Nanobody design against a PqqD family protein from Alteromonadaceae

Target sequence: MPNKPNAVKLAESALVQKVSEEMVILDVNNGQYYTLNEVAADMVELVRLGSSTDEIVNAICSQYDAKESEVEADLHALLATLLDKQLVYSVD

Starting nanobody, numbered sequentially rather than by an antibody scheme: QVQLQESGGGLVQAGGSLRLSCAASGNTDVTDNMGWYRQAPGKEREFVAAILWKGVTSYADSVKGRFTISRDNAKNTVYLQMNSLKPEDTAVYYCASTRDGYWGQGTQVTVSS

A model of the two together, with the target as the first chain:
Amino acid sequence: MPNKPNAVKLAESALVQKVSEEMVILDVNNGQYYTLNEVAADMVELVRLGSSTDEIVNAICSQYDAKESEVEADLHALLATLLDKQLVYSVD
Amino acid sequence: QVQLQESGGGLVQAGGSLRLSCAASGNTDVTDNMGWYRQAPGKEREFVAAILWKGVTSYADSVKGRFTISRDNAKNTVYLQMNSLKPEDTAVYYCASTRDGYWGQGTQVTVSS
């Protein structure tokens, strides 16, 4: 059993739109929307393209010169939130 | 509507190199965030590499260090440079965009031992 999702996909009910460097996710089922800052937006785009969580951490660390442990924690917090709101789902 | 067309596949010996191209036509904004994927016979399609519009790149562990994704915005084309090819890289390679969910037609890469 995975102790964290290795692969997730964006739900079809989650509509993504880029606003400047940020992202808005609209949940078409309930009309709620969520704003994501630049780094979170990049994380979500990599999720949409099919990167695993470890691959996303590596990409973000390279782009933003950030500590791996901090990026890993931020990604997992983001994914936990999106999973709870059913905006993403695990695919294995 | 955006059309994606892959090219550059072929037969190559192990250790060789190929460069795949994914050319987009139609609405140019859909080429912002792109990925490469591959599917070997009898296997599920798997992620290979991604590039975001600002240049952020991500790679599957199995290809990291051997494959390089890049983009030429003037040509609306994304490339996958594949070096040090192995027989297990044999697959049909597809590109896709996040905006439309469209896939290209695929290009066959066959790596012989």
């Amino acid at each position: 059993m995975p102790n964290k999702p290795n692969a997730v996909k964006l739900a079809e009910s989650a509509l993504v739109q880029k606003v400047s460097e940020e992202m808005v996710i609209l949940d078409v089922n309930n009309g709620q929307y969520y704003t994501l800052n630049e780094v979170a937006a990049d994380m979500v785009e990599l999720v949409r393209l099919g990167s695993s969580t470890d691959e996303i951490v590596n990409a973000i660390c390279s782009q933003y010169d950030a500590k791996e442990s901090e990026v890993e924690a931020d990604l997992h917090a983001l994914l936990a939130t999106l999973l709870d709101k059913q905006l993403v789902y695990s695919v294995d | 509507q955006v059309q994606l067309q892959e090219s550059g596949g072929g037969l190559v010996q192990a250790g060789g190199s190929l460069r795949l191209s994914c050319a987009a036509s139609g609405n140019t904004d859909v080429t912002d965030n792109m990925g490469w994927y591959r599917q070997a016979p009898g296997k599920e399609r798997e992620f290979v590499a991604a590039i975001l519009w600002k240049g952020v790149t991500s790679y599957a562990d199995s290809v990291k260090g051997r494959f390089t994704i890049s983009r030429d915005n003037a040509k609306n084309t994304v490339y996958l440079q594949m070096n040090s090819l192995k027989p297990e890289d044999t697959a049909v390679y597809y590109c896709a965009s996040t905006r439309d969910g469209y896939w290209g037609q695929g290009t066959q890469v066959t790596v012989s031992s």

Every structure and binding outcome here is computed, and none has been measured.

Step 1. What do M34I+K54R do to the starting nanobody? Met34 in CDR1 grazes target Leu49, while Lys54 in CDR2 forms salt bridges with target Glu38 and Asp42 and hydrogen-bonds to Tyr64. Prediction: The pair ranks higher and becomes the working design. Ile34 remains peripheral. Arg54 bridges target Glu21 and Asp42, lies against Glu38 and makes backbone hydrogen bonds with Glu21 and Gln63, although binder Asn33 loses its bond to target Glu45. Arginine's broad charged tip plausibly suits this acidic patch, but neither replacement is tested alone.

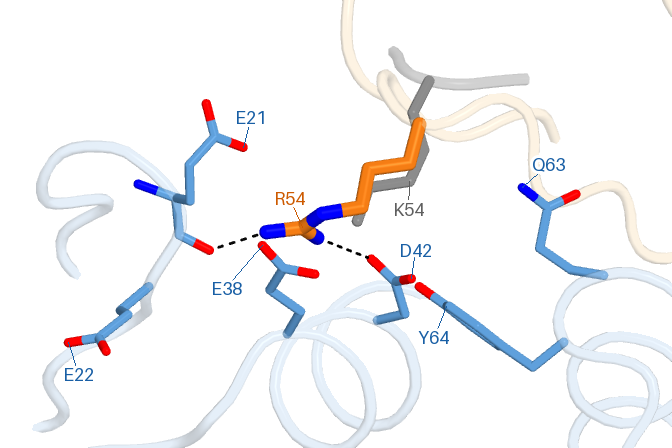
K54R near target Glu21, Glu38 and Asp42, with the old side chain gray, the new one orange and target residues blue. Throughout, dashed lines are the polar contacts of just the one model drawn; only those that persist from model to model count as bonds in the text.

Step 2. How do G35I+A50V+R54K fare? Gly35 in CDR1 skims target Leu49, Ala50 in CDR2 rests on it, and Arg54 holds the acidic patch. Prediction: Binding is expected to be much worse, and no reliable complex emerges. Lys54 was accommodated at the start, so crowding around target Leu49 by the larger side chains is the likelier cause.

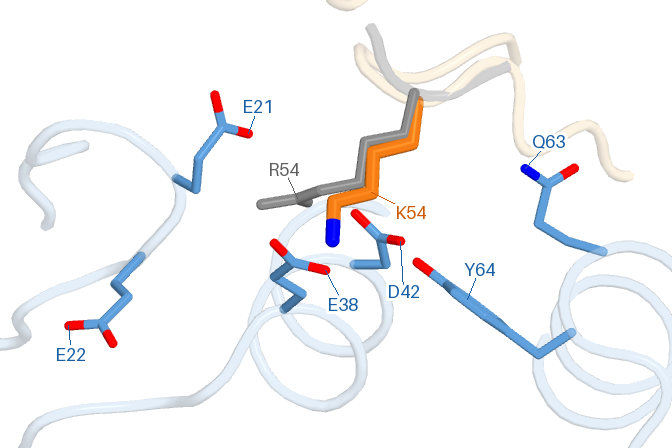
R54K, overlaid on the earlier design's pose, near target Glu21, Glu38 and Asp42.

Step 3. What follows from L52H+W53Y in CDR2? Leu52 lies against Asp42, Glu45 and Leu46 of a target helix, and Trp53 against target Lys18. Prediction: The variant ranks far lower, with its placement uncertain. Polar histidine may be a poor substitute for leucine against the carbon-rich parts of that helix.

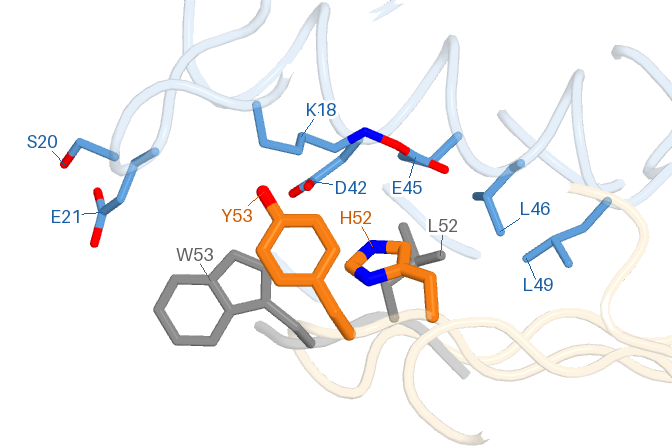
L52H+W53Y beside target Lys18, Asp42, Glu45 and Leu46.

Step 4. What is the effect of S58M+T98W? Ser58 in CDR2 touches target Leu46 and hydrogen-bonds to Ser51. Thr98 in CDR3 sits on target Arg48 and Leu49, with a backbone hydrogen bond to Arg48. Prediction: These replacements are predicted to impair binding severely, leaving no dependable binding geometry. Both add bulk where the fit may already be close, and methionine lacks serine's hydroxyl.

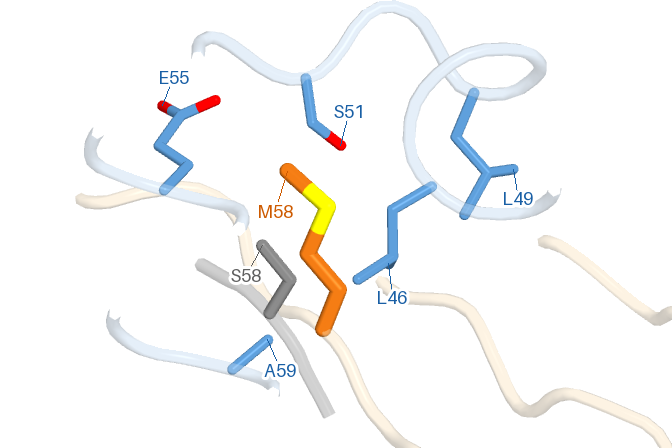
S58M near target Leu46, Ser51 and Glu55.

Step 5. What happens with W53K+T98I? The binder's Trp53 leans on target Lys18, and its Thr98 on target Arg48 and Leu49. Prediction: The pair is predicted to boost binding and is carried forward. Ile98 loses the backbone hydrogen bond but still covers both residues, where a nonpolar branch probably fits well. Binder Arg99 now contacts target Arg48, and binder Asp61 gains a backbone hydrogen bond with target Glu55. These gains may outweigh placing Lys53 near the like-charged target Lys18 and losing Arg54's bond to the target Glu21 backbone.

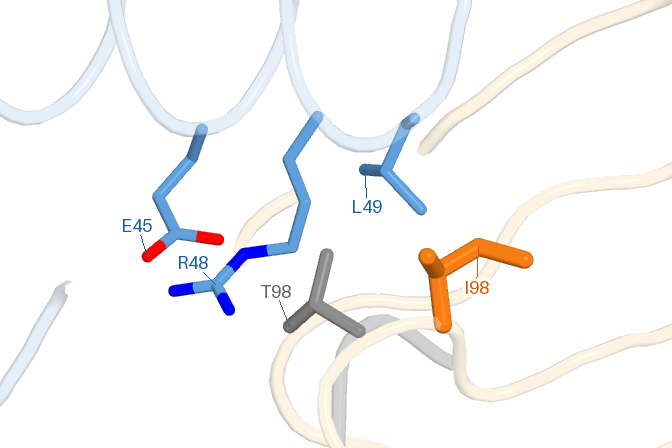
T98I beside target Glu45, Arg48 and Leu49.

Step 6. Where do Y59D+R99Y lead? Tyr59 in CDR2 only brushes target Glu55, and Arg99 in CDR3 lies against target Arg48. Prediction: The design ranks much lower. Tyr99 finds no lasting contact, while Asp59 stays marginal. The lost Arg48 contact and an added acid near target Glu55 may contribute, but the contacts hardly explain so large a drop.

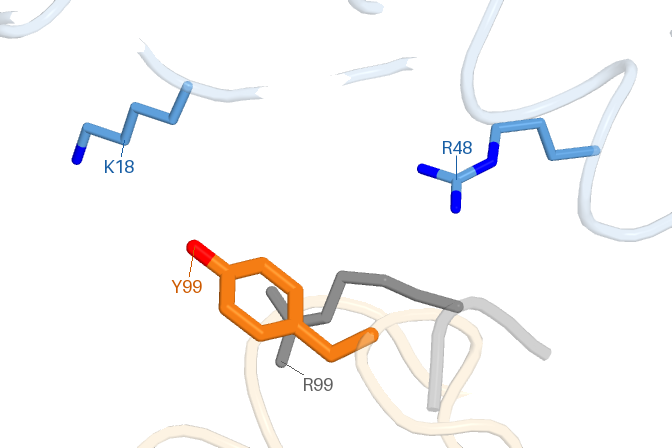
R99Y near target Lys18 and Arg48.

Step 7. How does the nanobody respond to N33M+T57W? Asn33 in CDR1 lightly touches target Glu45 and Leu49, and Thr57 in CDR2 grazes target Ala59. Prediction: The combination is predicted to be very harmful, and its position on the target is unresolved. The larger side chains might disturb the loops, though no contacts are available to confirm this.

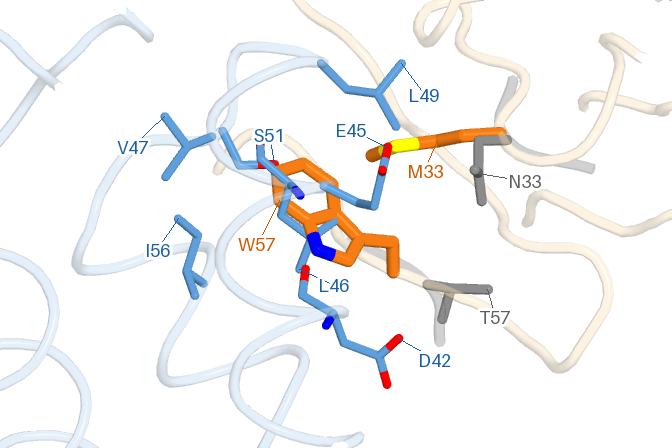
N33M+T57W, overlaid on the earlier design's pose, near target Glu45, Leu46 and Leu49.

Step 8. What comes of N33I+L52K+I98Q? Binder Asn33 skirts target Glu45 and Leu49, Leu52 covers target Asp42, Glu45 and Leu46, and Ile98 covers target Arg48 and Leu49. Prediction: Modelled binding diminishes sharply, without a trustworthy complex. Lysine might seem suited to the nearby acids, but losing nonpolar packing at both 52 and 98 probably costs more.

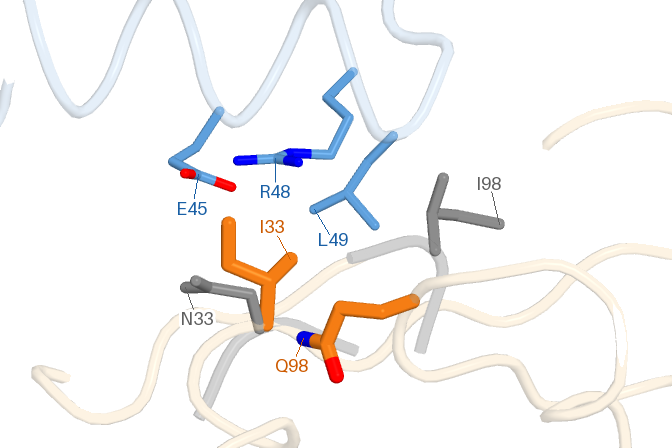
N33I+I98Q, overlaid on the earlier design's pose, near target Glu45, Arg48 and Leu49.

Step 9. What do T57K+R99D+D100Y bring? Binder Thr57 grazes target Ala59, Arg99 rests on target Arg48, and Asp100 in CDR3 has no lasting contact. Prediction: This variant is predicted to bind better and becomes the working design. Asp99 forms a salt bridge with target Lys18, despite sitting near the like-charged Glu45, and binder Arg54 gains one with target Glu21. Lys57 remains marginal and Tyr100 makes no persistent contact. Better charge pairing is a plausible reason, though the replacements share the credit.

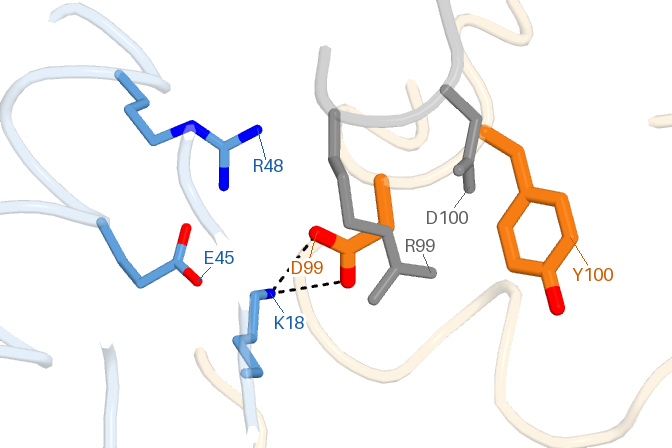
R99D+D100Y near target Lys18, Glu45 and Arg48.

Step 10. How do N33H+G55R+I98T compare? Binder Asn33 now brushes target Lys18, Glu45 and Leu49. Gly55 in CDR2 skims target Gln63, and Ile98 sits on target Arg48 and Leu49. Prediction: They rank far lower. Yet His33 hydrogen-bonds to target Lys18 and meets Glu45, while Thr98 keeps the packing and hydrogen-bonds with target Glu45 and Arg48. Arg55 stays peripheral. These contacts do not explain the fall; losing glycine's backbone freedom may strain CDR2.

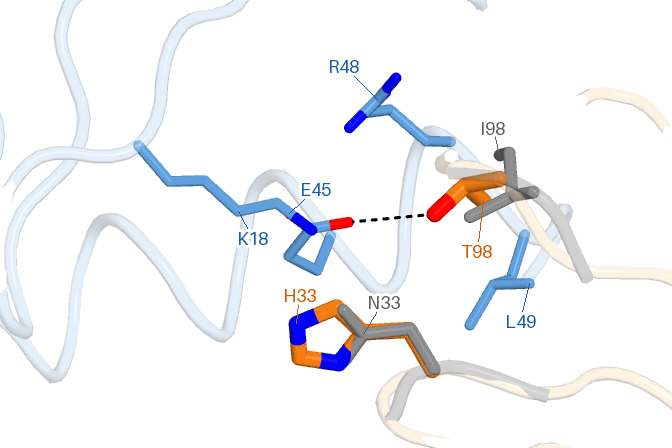
N33H+I98T among target Lys18, Glu45, Arg48 and Leu49.

Step 11. What results from G55F+S58P? Binder Gly55 is just within reach of target Gln63, while Ser58 meets target Leu46 and hydrogen-bonds to Ser51. Prediction: The pair is predicted to impair binding greatly, and no clear docking arrangement is found. Both replacements restrict the CDR2 backbone, and proline cannot donate a hydrogen bond, so either could be responsible.

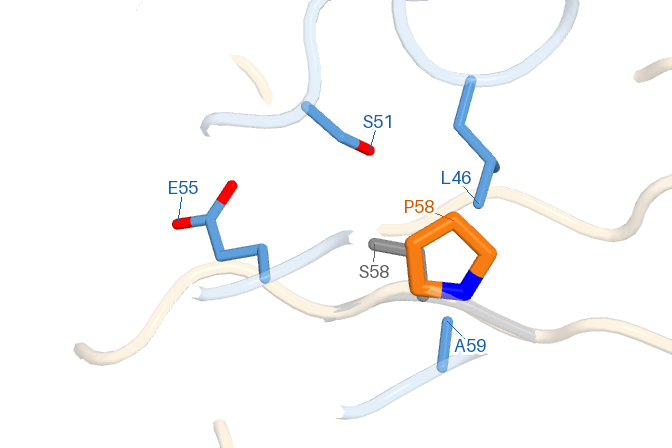
S58P, overlaid on the earlier design's pose, near target Leu46 and Ser51.

Step 12. What about S58N+I98W? Binder Ser58 contacts target Leu46 and Ser51, and Ile98 lies over target Arg48 and Leu49. Prediction: Much worse binding is predicted, with the complex poorly defined. As in step 4, tryptophan at 98 accompanies a larger residue at 58. Crowding is plausible, but the two positions cannot be separated.

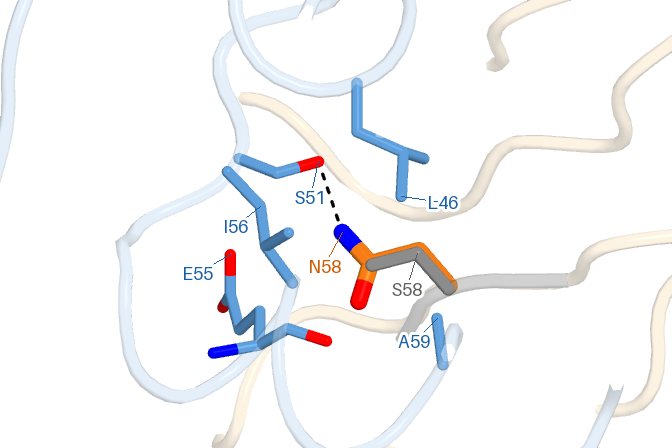
S58N near target Leu46, Ser51, Glu55 and Ala59.

Step 13. How do G35S+V56N+Y59P play out? Binder Gly35 and Tyr59 lightly touch target Leu49 and Glu55, respectively. Val56 in CDR2 nestles against target Asp42, Ala59 and Gln63. Prediction: The variant falls far down the ranking and has no settled placement. Asparagine may spoil valine's nonpolar fit, while proline could distort the end of CDR2.

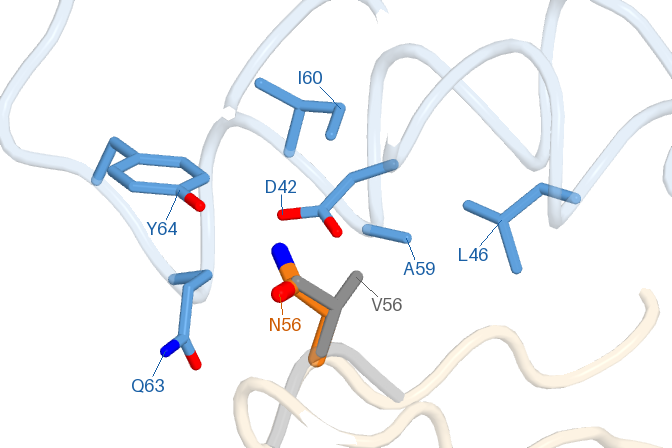
V56N, overlaid on the earlier design's pose, near target Asp42, Ala59 and Gln63.

Step 14. What do N33P+R54Y do? Binder Asn33 grazes target Lys18, Glu45 and Leu49. Arg54 forms salt bridges with target Glu21 and Asp42 and backbone hydrogen bonds with Glu38 and Gln63. Prediction: The pair is predicted to diminish binding. Pro33 settles on target Leu49, while binder Tyr37 loses its packing there. Tyr54 merely rests against target Glu21, so the missing positive charge is a likely cost.

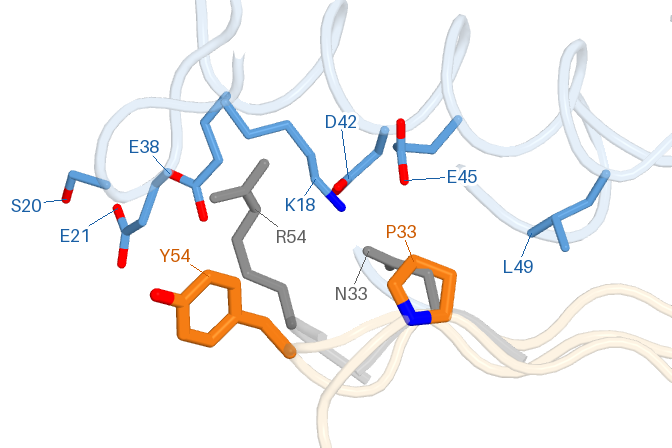
N33P+R54Y near target Glu21, Glu38, Asp42 and Leu49.

Step 15. What is the outcome of R54Q+G55L? Binder Arg54 engages target Glu21, Glu38, Asp42 and Gln63, and Gly55 skims that same Gln63. Prediction: These replacements are predicted to be highly harmful, yielding no convincing complex. Neutral glutamine cannot form salt bridges, and leucine may hinder a turn that glycine allows.

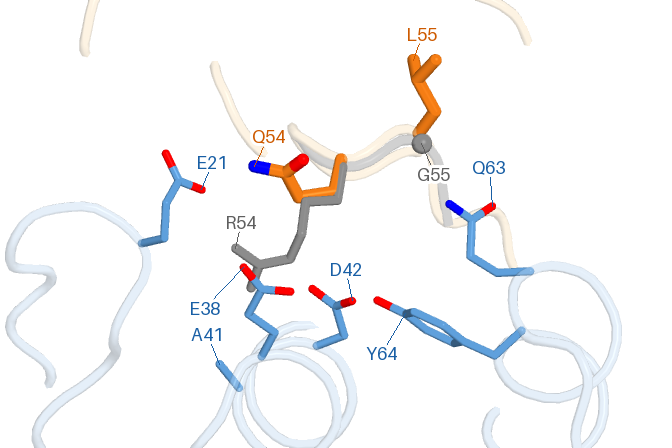
R54Q+G55L, overlaid on the earlier design's pose, near target Glu21, Asp42 and Gln63.

Step 16. Where do G35F+L52N+Y59N leave the design? Binder Gly35 borders target Leu49, Leu52 covers target Asp42, Glu45 and Leu46, and Tyr59 brushes target Glu55. Prediction: It ranks far lower, and how it would dock is unclear. Phenylalanine may find no room beside target Leu49, and asparagine at 52 gives up leucine's nonpolar surface.

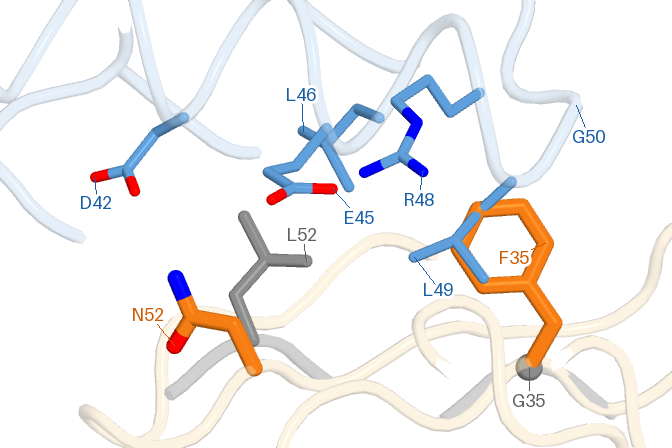
G35F+L52N, overlaid on the earlier design's pose, near target Glu45, Leu46 and Leu49.

Step 17. How do N33D+S58V+Y59I perform? Binder Asn33 skirts target Lys18, Glu45 and Leu49, Ser58 contacts target Leu46 and Ser51, and Tyr59 grazes target Glu55. Prediction: The variant is predicted to bind much worse. Asp33 forms a salt bridge with target Lys18 but presses against the like-charged Glu45. Val58 touches target Leu46, Glu55 and Ala59 without the Ser51 hydrogen bond, and Ile59 stays marginal. Binder Phe47 shifts from target Glu55 to Leu49, which binder Ala50 leaves, suggesting a disturbed fit.

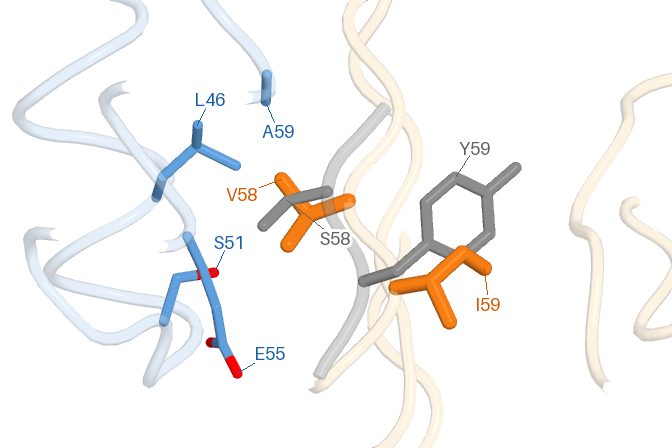
S58V+Y59I near target Leu46, Ser51, Glu55 and Ala59.

Step 18. What happens with S58N+Y59H? Binder Ser58 touches target Leu46 and hydrogen-bonds to Ser51, while Tyr59 just reaches target Glu55. Prediction: A steep loss of binding is predicted. Binder Asn58 keeps the hydrogen bond but moves from target Leu46 to Glu55 and Ala59, and His59 remains peripheral. In the framework, Phe47 leaves target Ser51 and Asp61 loses its backbone bond with target Glu55. Serine's small size may therefore matter as well as its hydrogen bond.

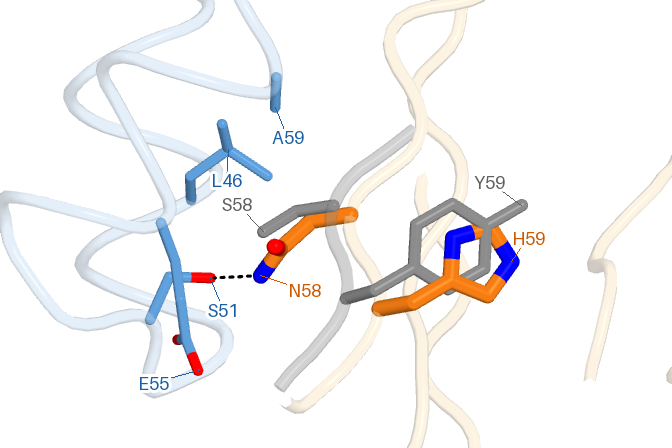
S58N+Y59H near target Leu46, Ser51, Glu55 and Ala59.

The best design is the working design from step 9, carrying M34I+W53K+K54R+T57K+T98I+R99D+D100Y. It ranks far higher than the start, and its interface is predicted with confidence.

Final sequence: QVQLQESGGGLVQAGGSLRLSCAASGNTDVTDNIGWYRQAPGKEREFVAAILKRGVKSYADSVKGRFTISRDNAKNTVYLQMNSLKPEDTAVYYCASIDYGYWGQGTQVTVSS

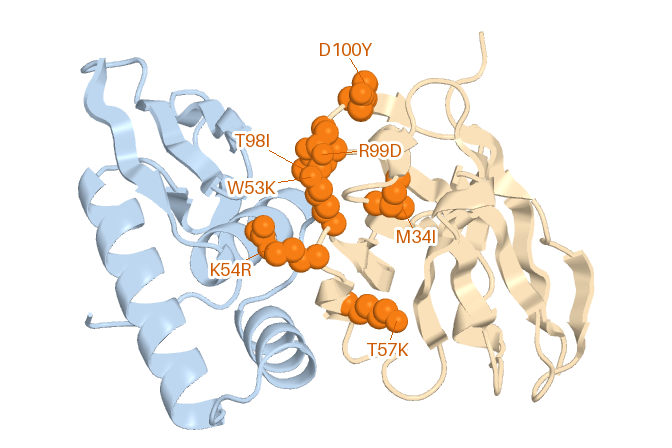
The whole final complex, with the target pale blue, the binder pale orange and side chains that differ from the start as orange spheres.

The predictions favor a binder that fits closely around target Leu46 and Leu49. Binder Tyr37, Ala50 and Ile98 surround Leu49, with Tyr37 also hydrogen-bonding to its backbone, while Phe47 covers target Gly50, Ser51 and Glu55. Medium-sized nonpolar side chains suit binder positions 52, 56 and 98, and a small hydroxyl suits 58, facing target Ser51. Beside this core, the favored charges are arginine at binder 54, for target Glu21 and Asp42, and aspartate at binder 99, for target Lys18.

The predictions disfavor added bulk at binder 35, 50 and 58, polar residues at 52 and 56, a neutral residue at 54 and tryptophan at 98. Every variant replacing binder Asn33, Gly35, Gly55 or Tyr59 also ranks lower, so a light contact does not mark a position as free to change. Because all replacements come in groups, these preferences remain inferences about single positions.